# Reading a nanobody interface on a RelE/ParE toxin

The target is a RelE/ParE family toxin from a type II toxin-antitoxin system of Bacillota. The site joins its N-terminal loop to a patch of helix and loop near the middle of the sequence.

Target: MEYEKYKVIISEKAKNMLASNIAFIAKVSADAATKQKKAVIDGIRSLEQMPKRYPFFNEEYIPPNKYRKMFIKKWYLILYQIQEDVVYVDYILDYRKDYQWLDK

Starting nanobody: QVQLVETGGGLVQAGGSLRLSCAASGSTSIVGAYGWFRQAPGKEREFVATISVSSGTTYYADSVKGRFTISRDNGKNMVYLQMHSLKPEDTAIYYCAAEPKLRFRTREDDLYWGQGTQVTVSS

Here is the predicted structure of the unmutated complex.
């Protein structure tokens, strides 16, 4: 058993966000969709180690010091929380978009 | 109680190479992972690379992938950052960090940090 690893859990909401984005890309290129999915999943898995390496995402519409932010490639913003030995990935976003819908 | 001391910083031309070293001492058996971070003037400290003590698994920031390599010498409690193809935007203070194993973190709040070593990349 590795004592330095966090358990990484992706919420159903975040999985659905990723699936929708990947499905859109797949309409254009199945190869591109596969590569992007792998890049996002690999990036999220890396939070198993030193997940405090990324700063908090402190925007007006987000509770302060709740979510940490990780960018993957040029397009994905990952919002996650650390609770004891677990990393909860709650959002997988295309960060080129307006985030005001996160207030809902 | 882990102490970290970084060495190897200096002035280097763009396109050049530099190797940073981090000597770990004290209760190093409690460490599960080491990392390198950097802080440029006026910017927040940012992640560079991390390595697992037990598995050797590494992760890198996108901005340094393919150019920087983190490694360890298990017998000497040394952590290294080999930097190639250096750019002016790599100019920063580089910090070594240590994360305690999960079972020890209920006694430790955060990472252990070194004092940093300056890397300056001139064009």

The structures here are models, so every effect on binding is a prediction rather than a measurement. Numbering is sequential along each chain, not by an antibody scheme. Edits are always in the binder, and each design is compared with the parent sequence, the best so far.

## CDR1, CDR2 and the target's Q49 and M50

What happens with A33L in CDR1, T50R in CDR2 and D110L in CDR3?

Prediction: The design ranks about the same, and the parent sequence stays. L33 trades the target's Q49 for E2 while keeping M50. R50 retains threonine's hydrogen bond to target Q49 and reaches the E4 backbone, and L110 meets target P55. But the pose shifts, and binder F47 leaves target R53 and Y54, so gains and losses may cancel.

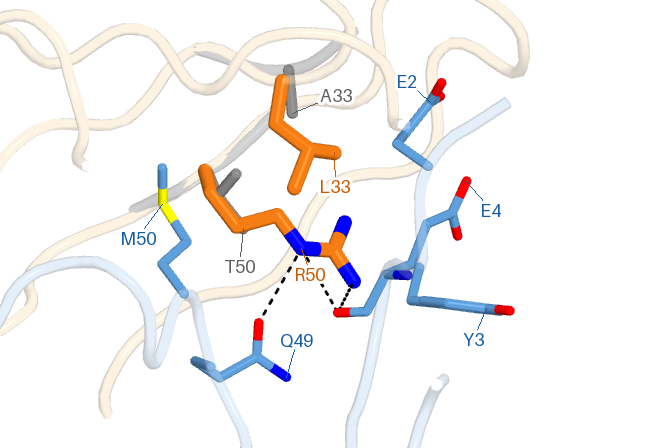
T50R and A33L near target E4, Q49 and M50, with the old binder laid onto the new pose, old side chains gray, new ones orange and target residues blue. These views use one predicted model apiece and draw its polar contacts as dashes; a bond that most other predictions lack is treated as absent in the text.

How do I51W and S54A, both in CDR2, fare?

Prediction: They rank worse. Tryptophan, like isoleucine, only grazes target Q49. Alanine rests against target E4 but lacks the hydroxyl for serine's hydrogen bond, a plausible cost.

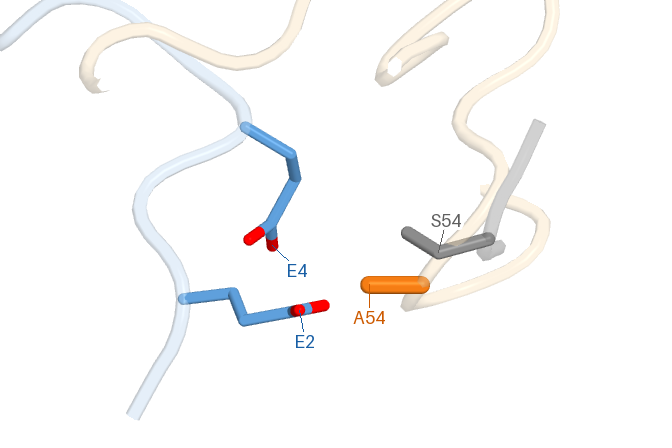
S54A beside target E2 and E4.

What about Y34K in CDR1 with S52D and Y59N in CDR2?

Prediction: A far weaker binder is expected, with no reliable pose. In the parent sequence, Y34 and S52 make little contact, whereas Y59 lies against target S46 and Q49 and hydrogen-bonds to E48. Losing that ring could matter, as could placing aspartate near the target's acidic E4.

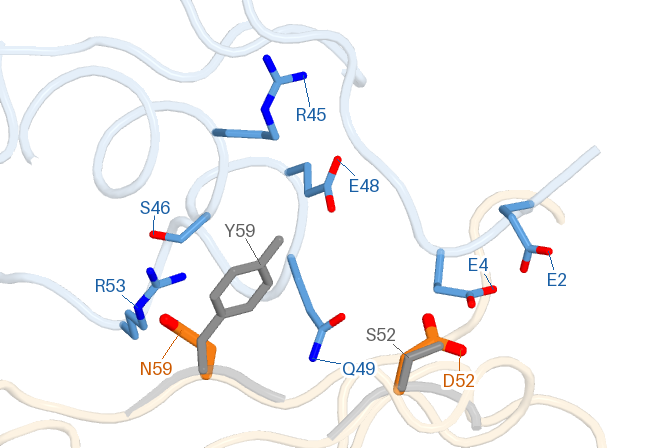
Y59N and S52D laid onto the parent sequence's pose, near target E4, S46, E48 and Q49.

Suppose CDR1 takes two arginines, Y34R and G35R?

Prediction: This ranks far worse, and the model cannot place it confidently. Both original residues only brush target M50, so lost contacts explain little. Long, charged side chains may disturb the nanobody's own packing here.

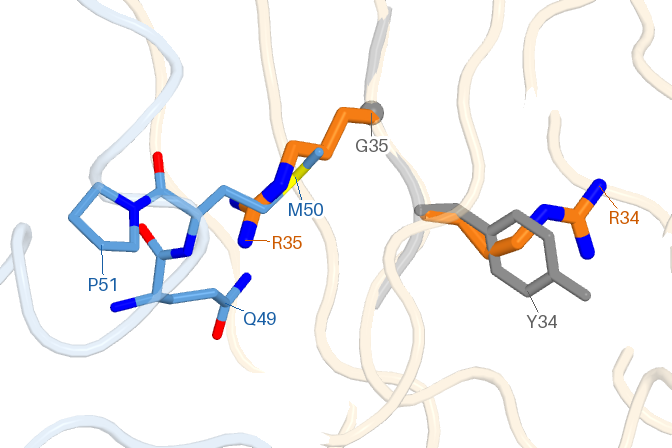
G35R and Y34R laid onto the parent sequence's pose, near target Q49, M50 and P51.

## CDR3 and the two sides of the site

What do R103K and L111F do in CDR3?

Prediction: The design ranks better and becomes the parent sequence. Position 103 has no lasting target contact either way. L111 touched only target M50, while F111 also covers K52 and R53, and binder E99 gains a hydrogen bond to target Y6. A broad ring suits methionine and the long stems of basic residues, making F111 the likelier contributor, though it is not tested alone.

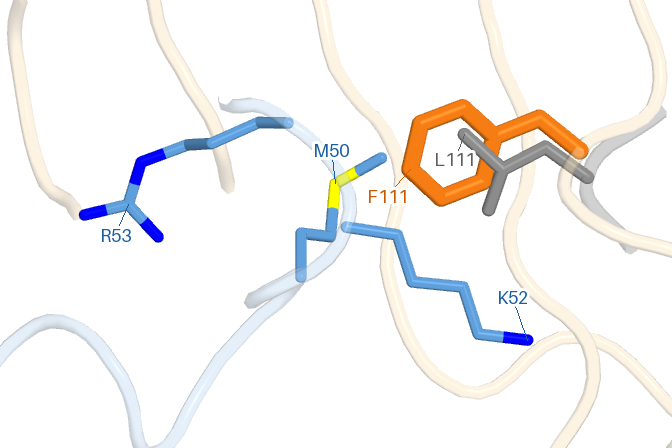
L111F beside target M50, K52 and R53.

How does A33T in CDR1 combine with L102H and R107E in CDR3?

Prediction: A stronger binder is expected, and all three edits enter the parent sequence. L102 simply packed against the target's N-terminal loop and D85. H102 gives up target Y6 but hydrogen-bonds to the backbone of Y3 and K5, including a backbone-to-backbone bond with Y3. A polar ring seems suited to this exposed main chain. T33 adds target Q49 to its M50 contact, while E107, unlike the arginine, just reaches target K52. The credit cannot be divided among them.

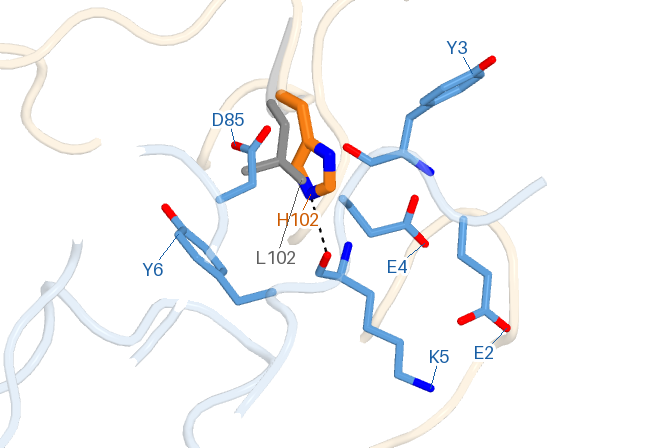
L102H among target Y3, E4, K5, Y6 and D85.

## The target's helical patch and its surroundings

What follows from G32P in CDR1 and Y59N in CDR2?

Prediction: The pair ranks far worse. Proline packs against target E4, which glycine only skimmed. Asparagine, however, loses the tyrosine's spread over target R45, S46, E48 and Q49 and its bond to E48, probably because it is too short. Binder T50 also loses its bond to target Q49.

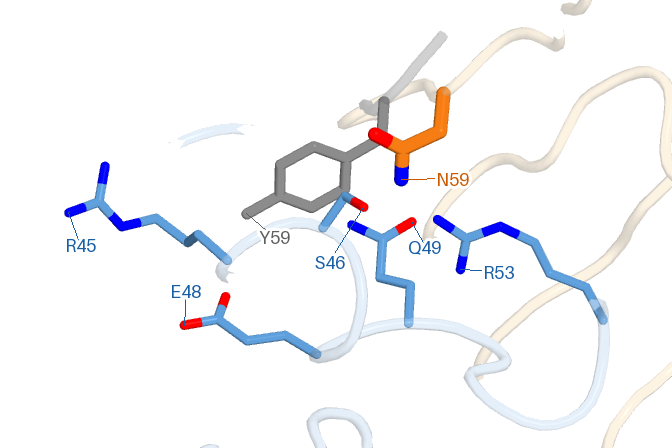
Y59N near target R45, S46, E48 and Q49.

And G35T in CDR1 with S52F in CDR2?

Prediction: Binding is expected to be far weaker, and no dependable pose emerges. In the current parent sequence, S52 hydrogen-bonds to target E4, which a phenylalanine side chain cannot do. Threonine may also crowd the place where G35 grazes target M50.

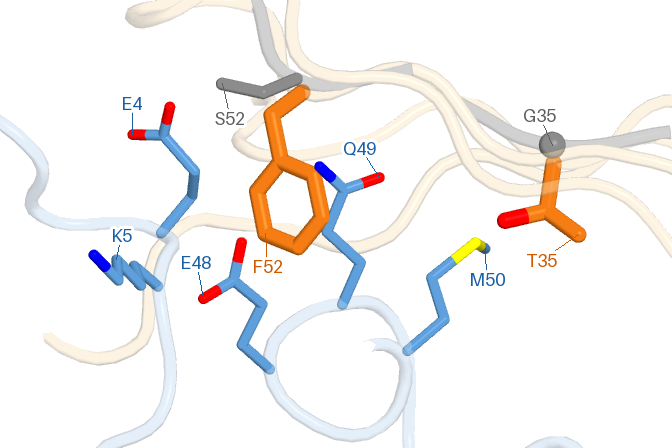
S52F and G35T laid onto the parent sequence's pose, near target E4, Q49 and M50.

Where do S55N in CDR2 and F111L in CDR3 lead?

Prediction: To a far worse ranking. Position 55 remains at the fringe of target E4, while leucine keeps none of the ring's steady contacts with target M50, K52 and R53. This mirrors the earlier change and again suggests that the ring matters.

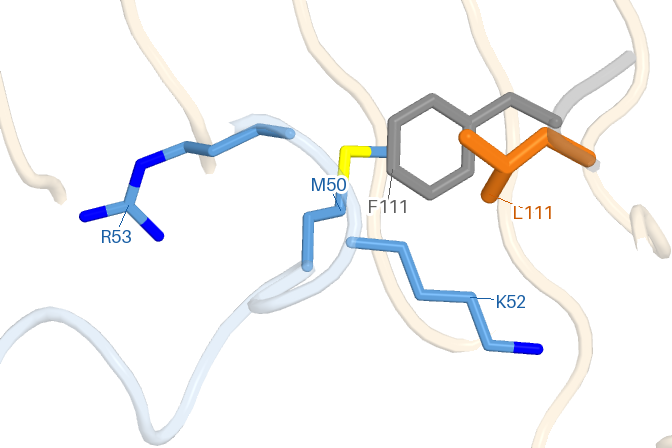
F111L beside target M50, K52 and R53.

What if S54N and Y59Q in CDR2 accompany F111R in CDR3?

Prediction: The design ranks far worse, with no trustworthy pose. It replaces a serine bonded to target E4 and both rings on the helical patch. Arginine would also bring positive charge toward target K52 and R53. Any of these could contribute.

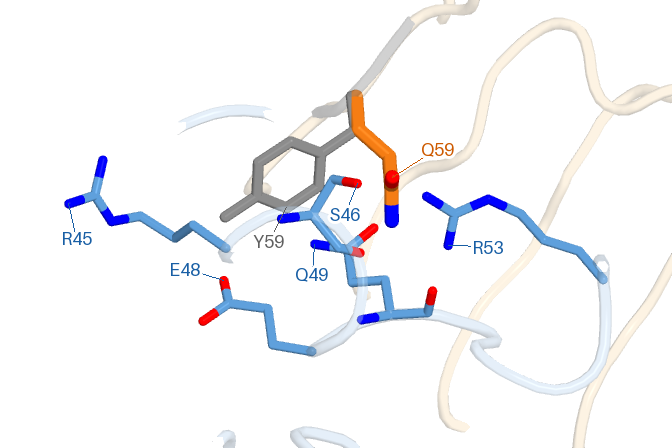
Y59Q laid onto the parent sequence's pose, near target R45, S46, E48 and Q49.

How does CDR2 respond to T58Y and Y59L?

Prediction: A weaker binder is expected. Position 58 stays marginal to target Q49, even as tyrosine. L59 still packs against target S46 and Q49 but loses R45 and E48, suggesting that hydrophobic bulk supplies only part of what tyrosine offers.

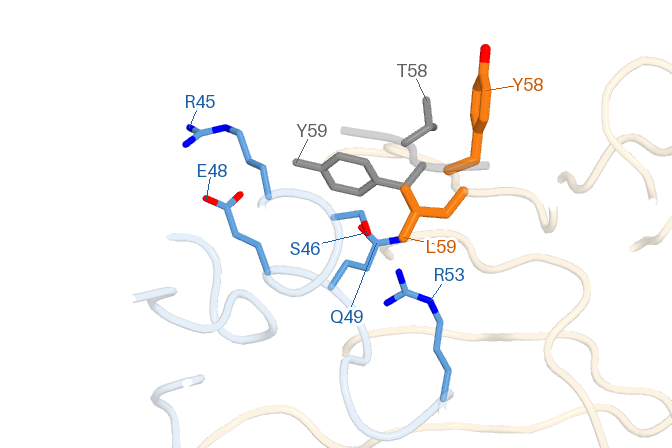
Y59L and T58Y near target R45, S46, E48 and Q49.

## The CDR loops from the target's Y6 to R53

What comes of I51Y in CDR2 with A97T and E99D in CDR3?

Prediction: They rank far worse. Position 51 loses its backbone bond to target Q49, and position 97 stays peripheral to M50. Aspartate keeps glutamate's charge and its contact with target M50 but loses Y6, perhaps for want of one carbon. Binder R105 loses its bond to that tyrosine too.

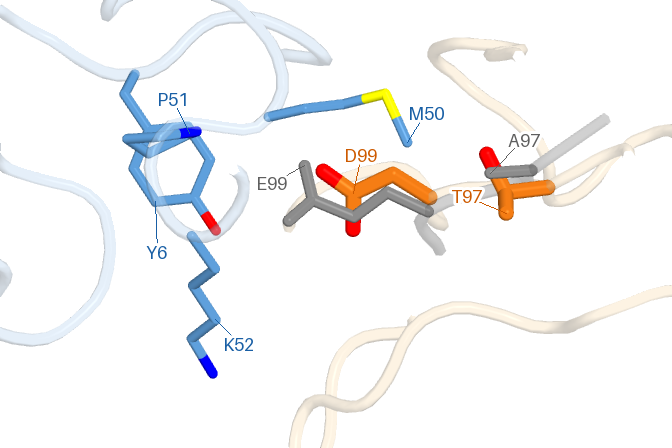
E99D and A97T near target Y6 and M50.

What is the effect of Y59N in CDR2 with F111Y in CDR3?

Prediction: This design is expected to be a far weaker binder. Y111 keeps the ring's packing and adds hydrogen bonds to the backbone of target M50 and K52. Yet N59 retains only target Q49, and the pose shifts. Since every design with Y59N does badly, tyrosine at 111 may not be the cause.

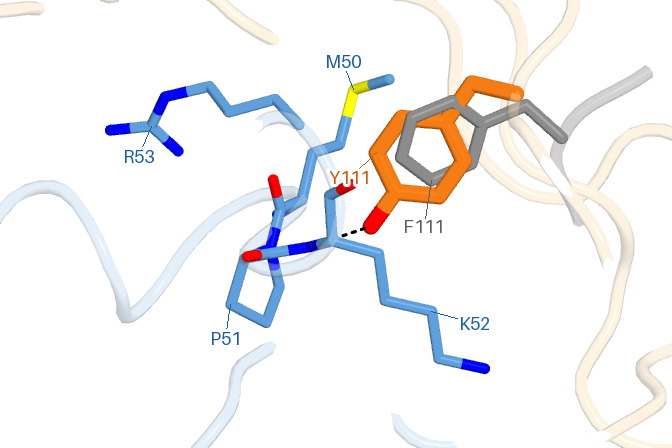
F111Y beside target M50, P51, K52 and R53.

Now consider S54H in CDR2 with A97F and R105L in CDR3: how do they rank?

Prediction: Far worse, and the pose is uncertain. In the parent sequence, R105 hydrogen-bonds to target Y6 and the E4 backbone and forms a salt bridge with D85. Leucine's side chain can do none of this. The design also replaces the serine that holds target E4 and adds bulk at 97, near target M50.

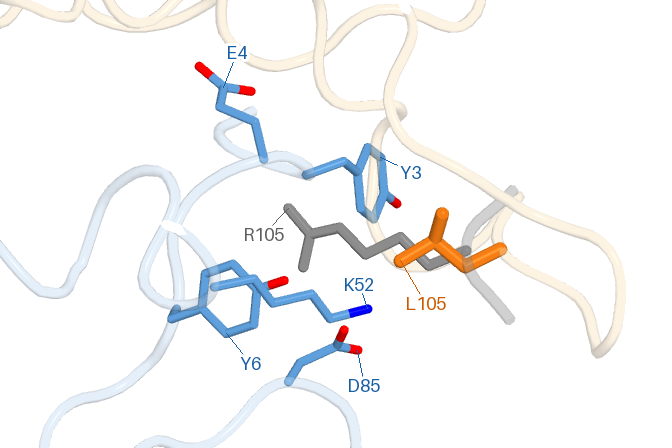
R105L laid onto the parent sequence's pose, near target E4, Y6 and D85.

What about S52R in CDR2 and H102I in CDR3?

Prediction: The design ranks worse. R52 gives up serine's bond to target E4 and sits close to target K5, where like charges may repel. I102 packs against the N-terminal loop but makes none of histidine's backbone bonds, much like the earlier leucine.

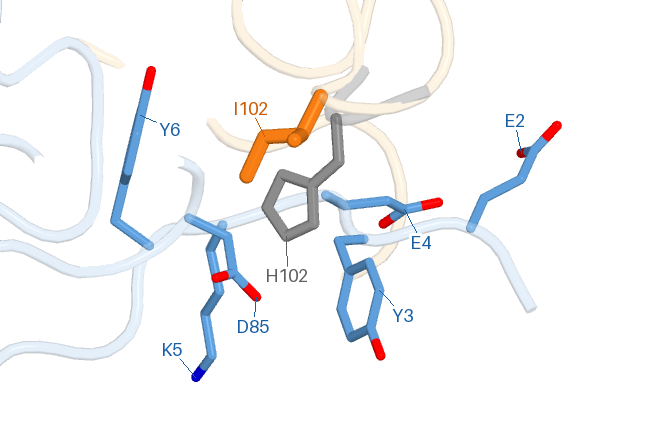
H102I among target Y3, K5, Y6 and D85.

How do E99Y and R105H work together in CDR3?

Prediction: Weaker binding is expected. Y99 keeps the bond to target Y6 and extends its packing to P51 and K52. H105, though, turns to target K52, abandoning E4, Y6 and D85, and binder H102 loses its backbone-to-backbone bond with target Y3. The extra packing apparently does not repay a looser hold on the N-terminal loop.

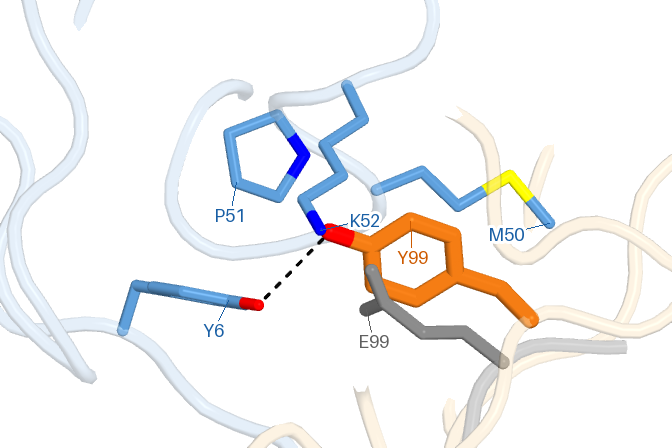
E99Y among target Y6, M50, P51 and K52.

What results from G32L in CDR1 and E99Q in CDR3?

Prediction: The pair ranks far worse. Glutamine still packs against target Y6 and M50, but its hydrogen bond moves from Y6 to the M50 backbone. L32 now presses against target E4, and binder S52 and S54 each lose a bond to that residue. Both the lost charge and crowding at 32 are possible causes.

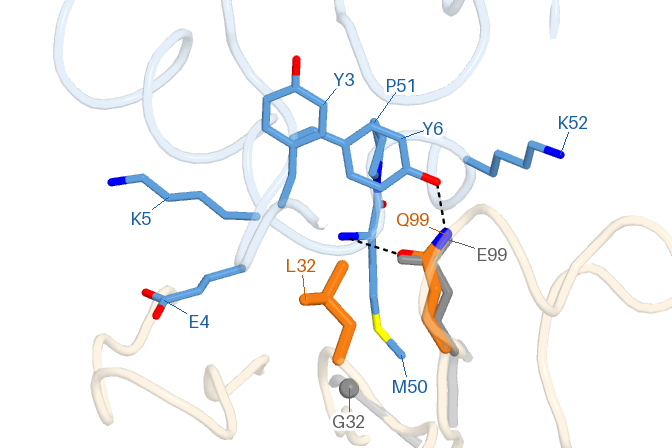
E99Q and G32L near target E4, Y6 and M50.

## What this target wants

The best design carries A33T, L102H, R103K, R107E and L111F. It ranks far better than the start, with a confidently modeled interface.

Final nanobody: QVQLVETGGGLVQAGGSLRLSCAASGSTSIVGTYGWFRQAPGKEREFVATISVSSGTTYYADSVKGRFTISRDNGKNMVYLQMHSLKPEDTAIYYCAAEPKHKFRTEEDDFYWGQGTQVTVSS

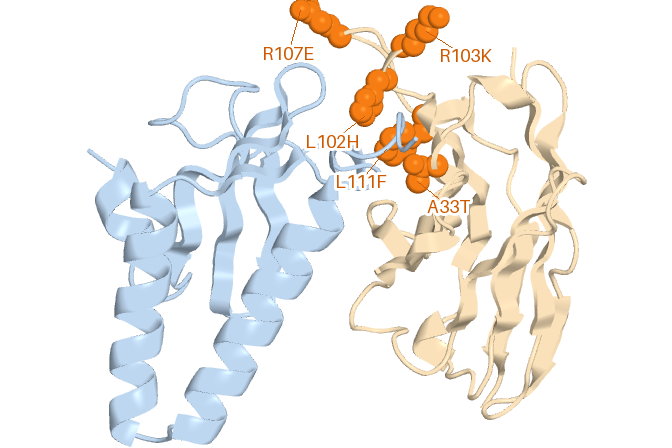
The final complex, with the target pale blue, the binder pale orange and side chains that differ from the start as orange spheres.

On the helical patch, the predictions favor two binder rings: Y59 across target R45, S46, E48 and Q49, and F111 over target M50, K52 and R53. Binder T33, T50 and the backbones of I51 and T57 hold target Q49, while framework F37 and F47 pack against target R53.

At the N-terminal loop, they favor polar side chains with the right reach: binder S52 and S54 for target E4, H102 for the exposed backbone, E99 for target Y6, and R105 for target Y6 and D85.

They disfavor smaller or nonaromatic replacements for the two rings, side chains in place of binder G32 and G35, charge or bulk at binder 52, and trading the loop's hydrogen bonds for packing alone. Because the edits come in groups, these preferences are inferences, best supported where a pattern recurs.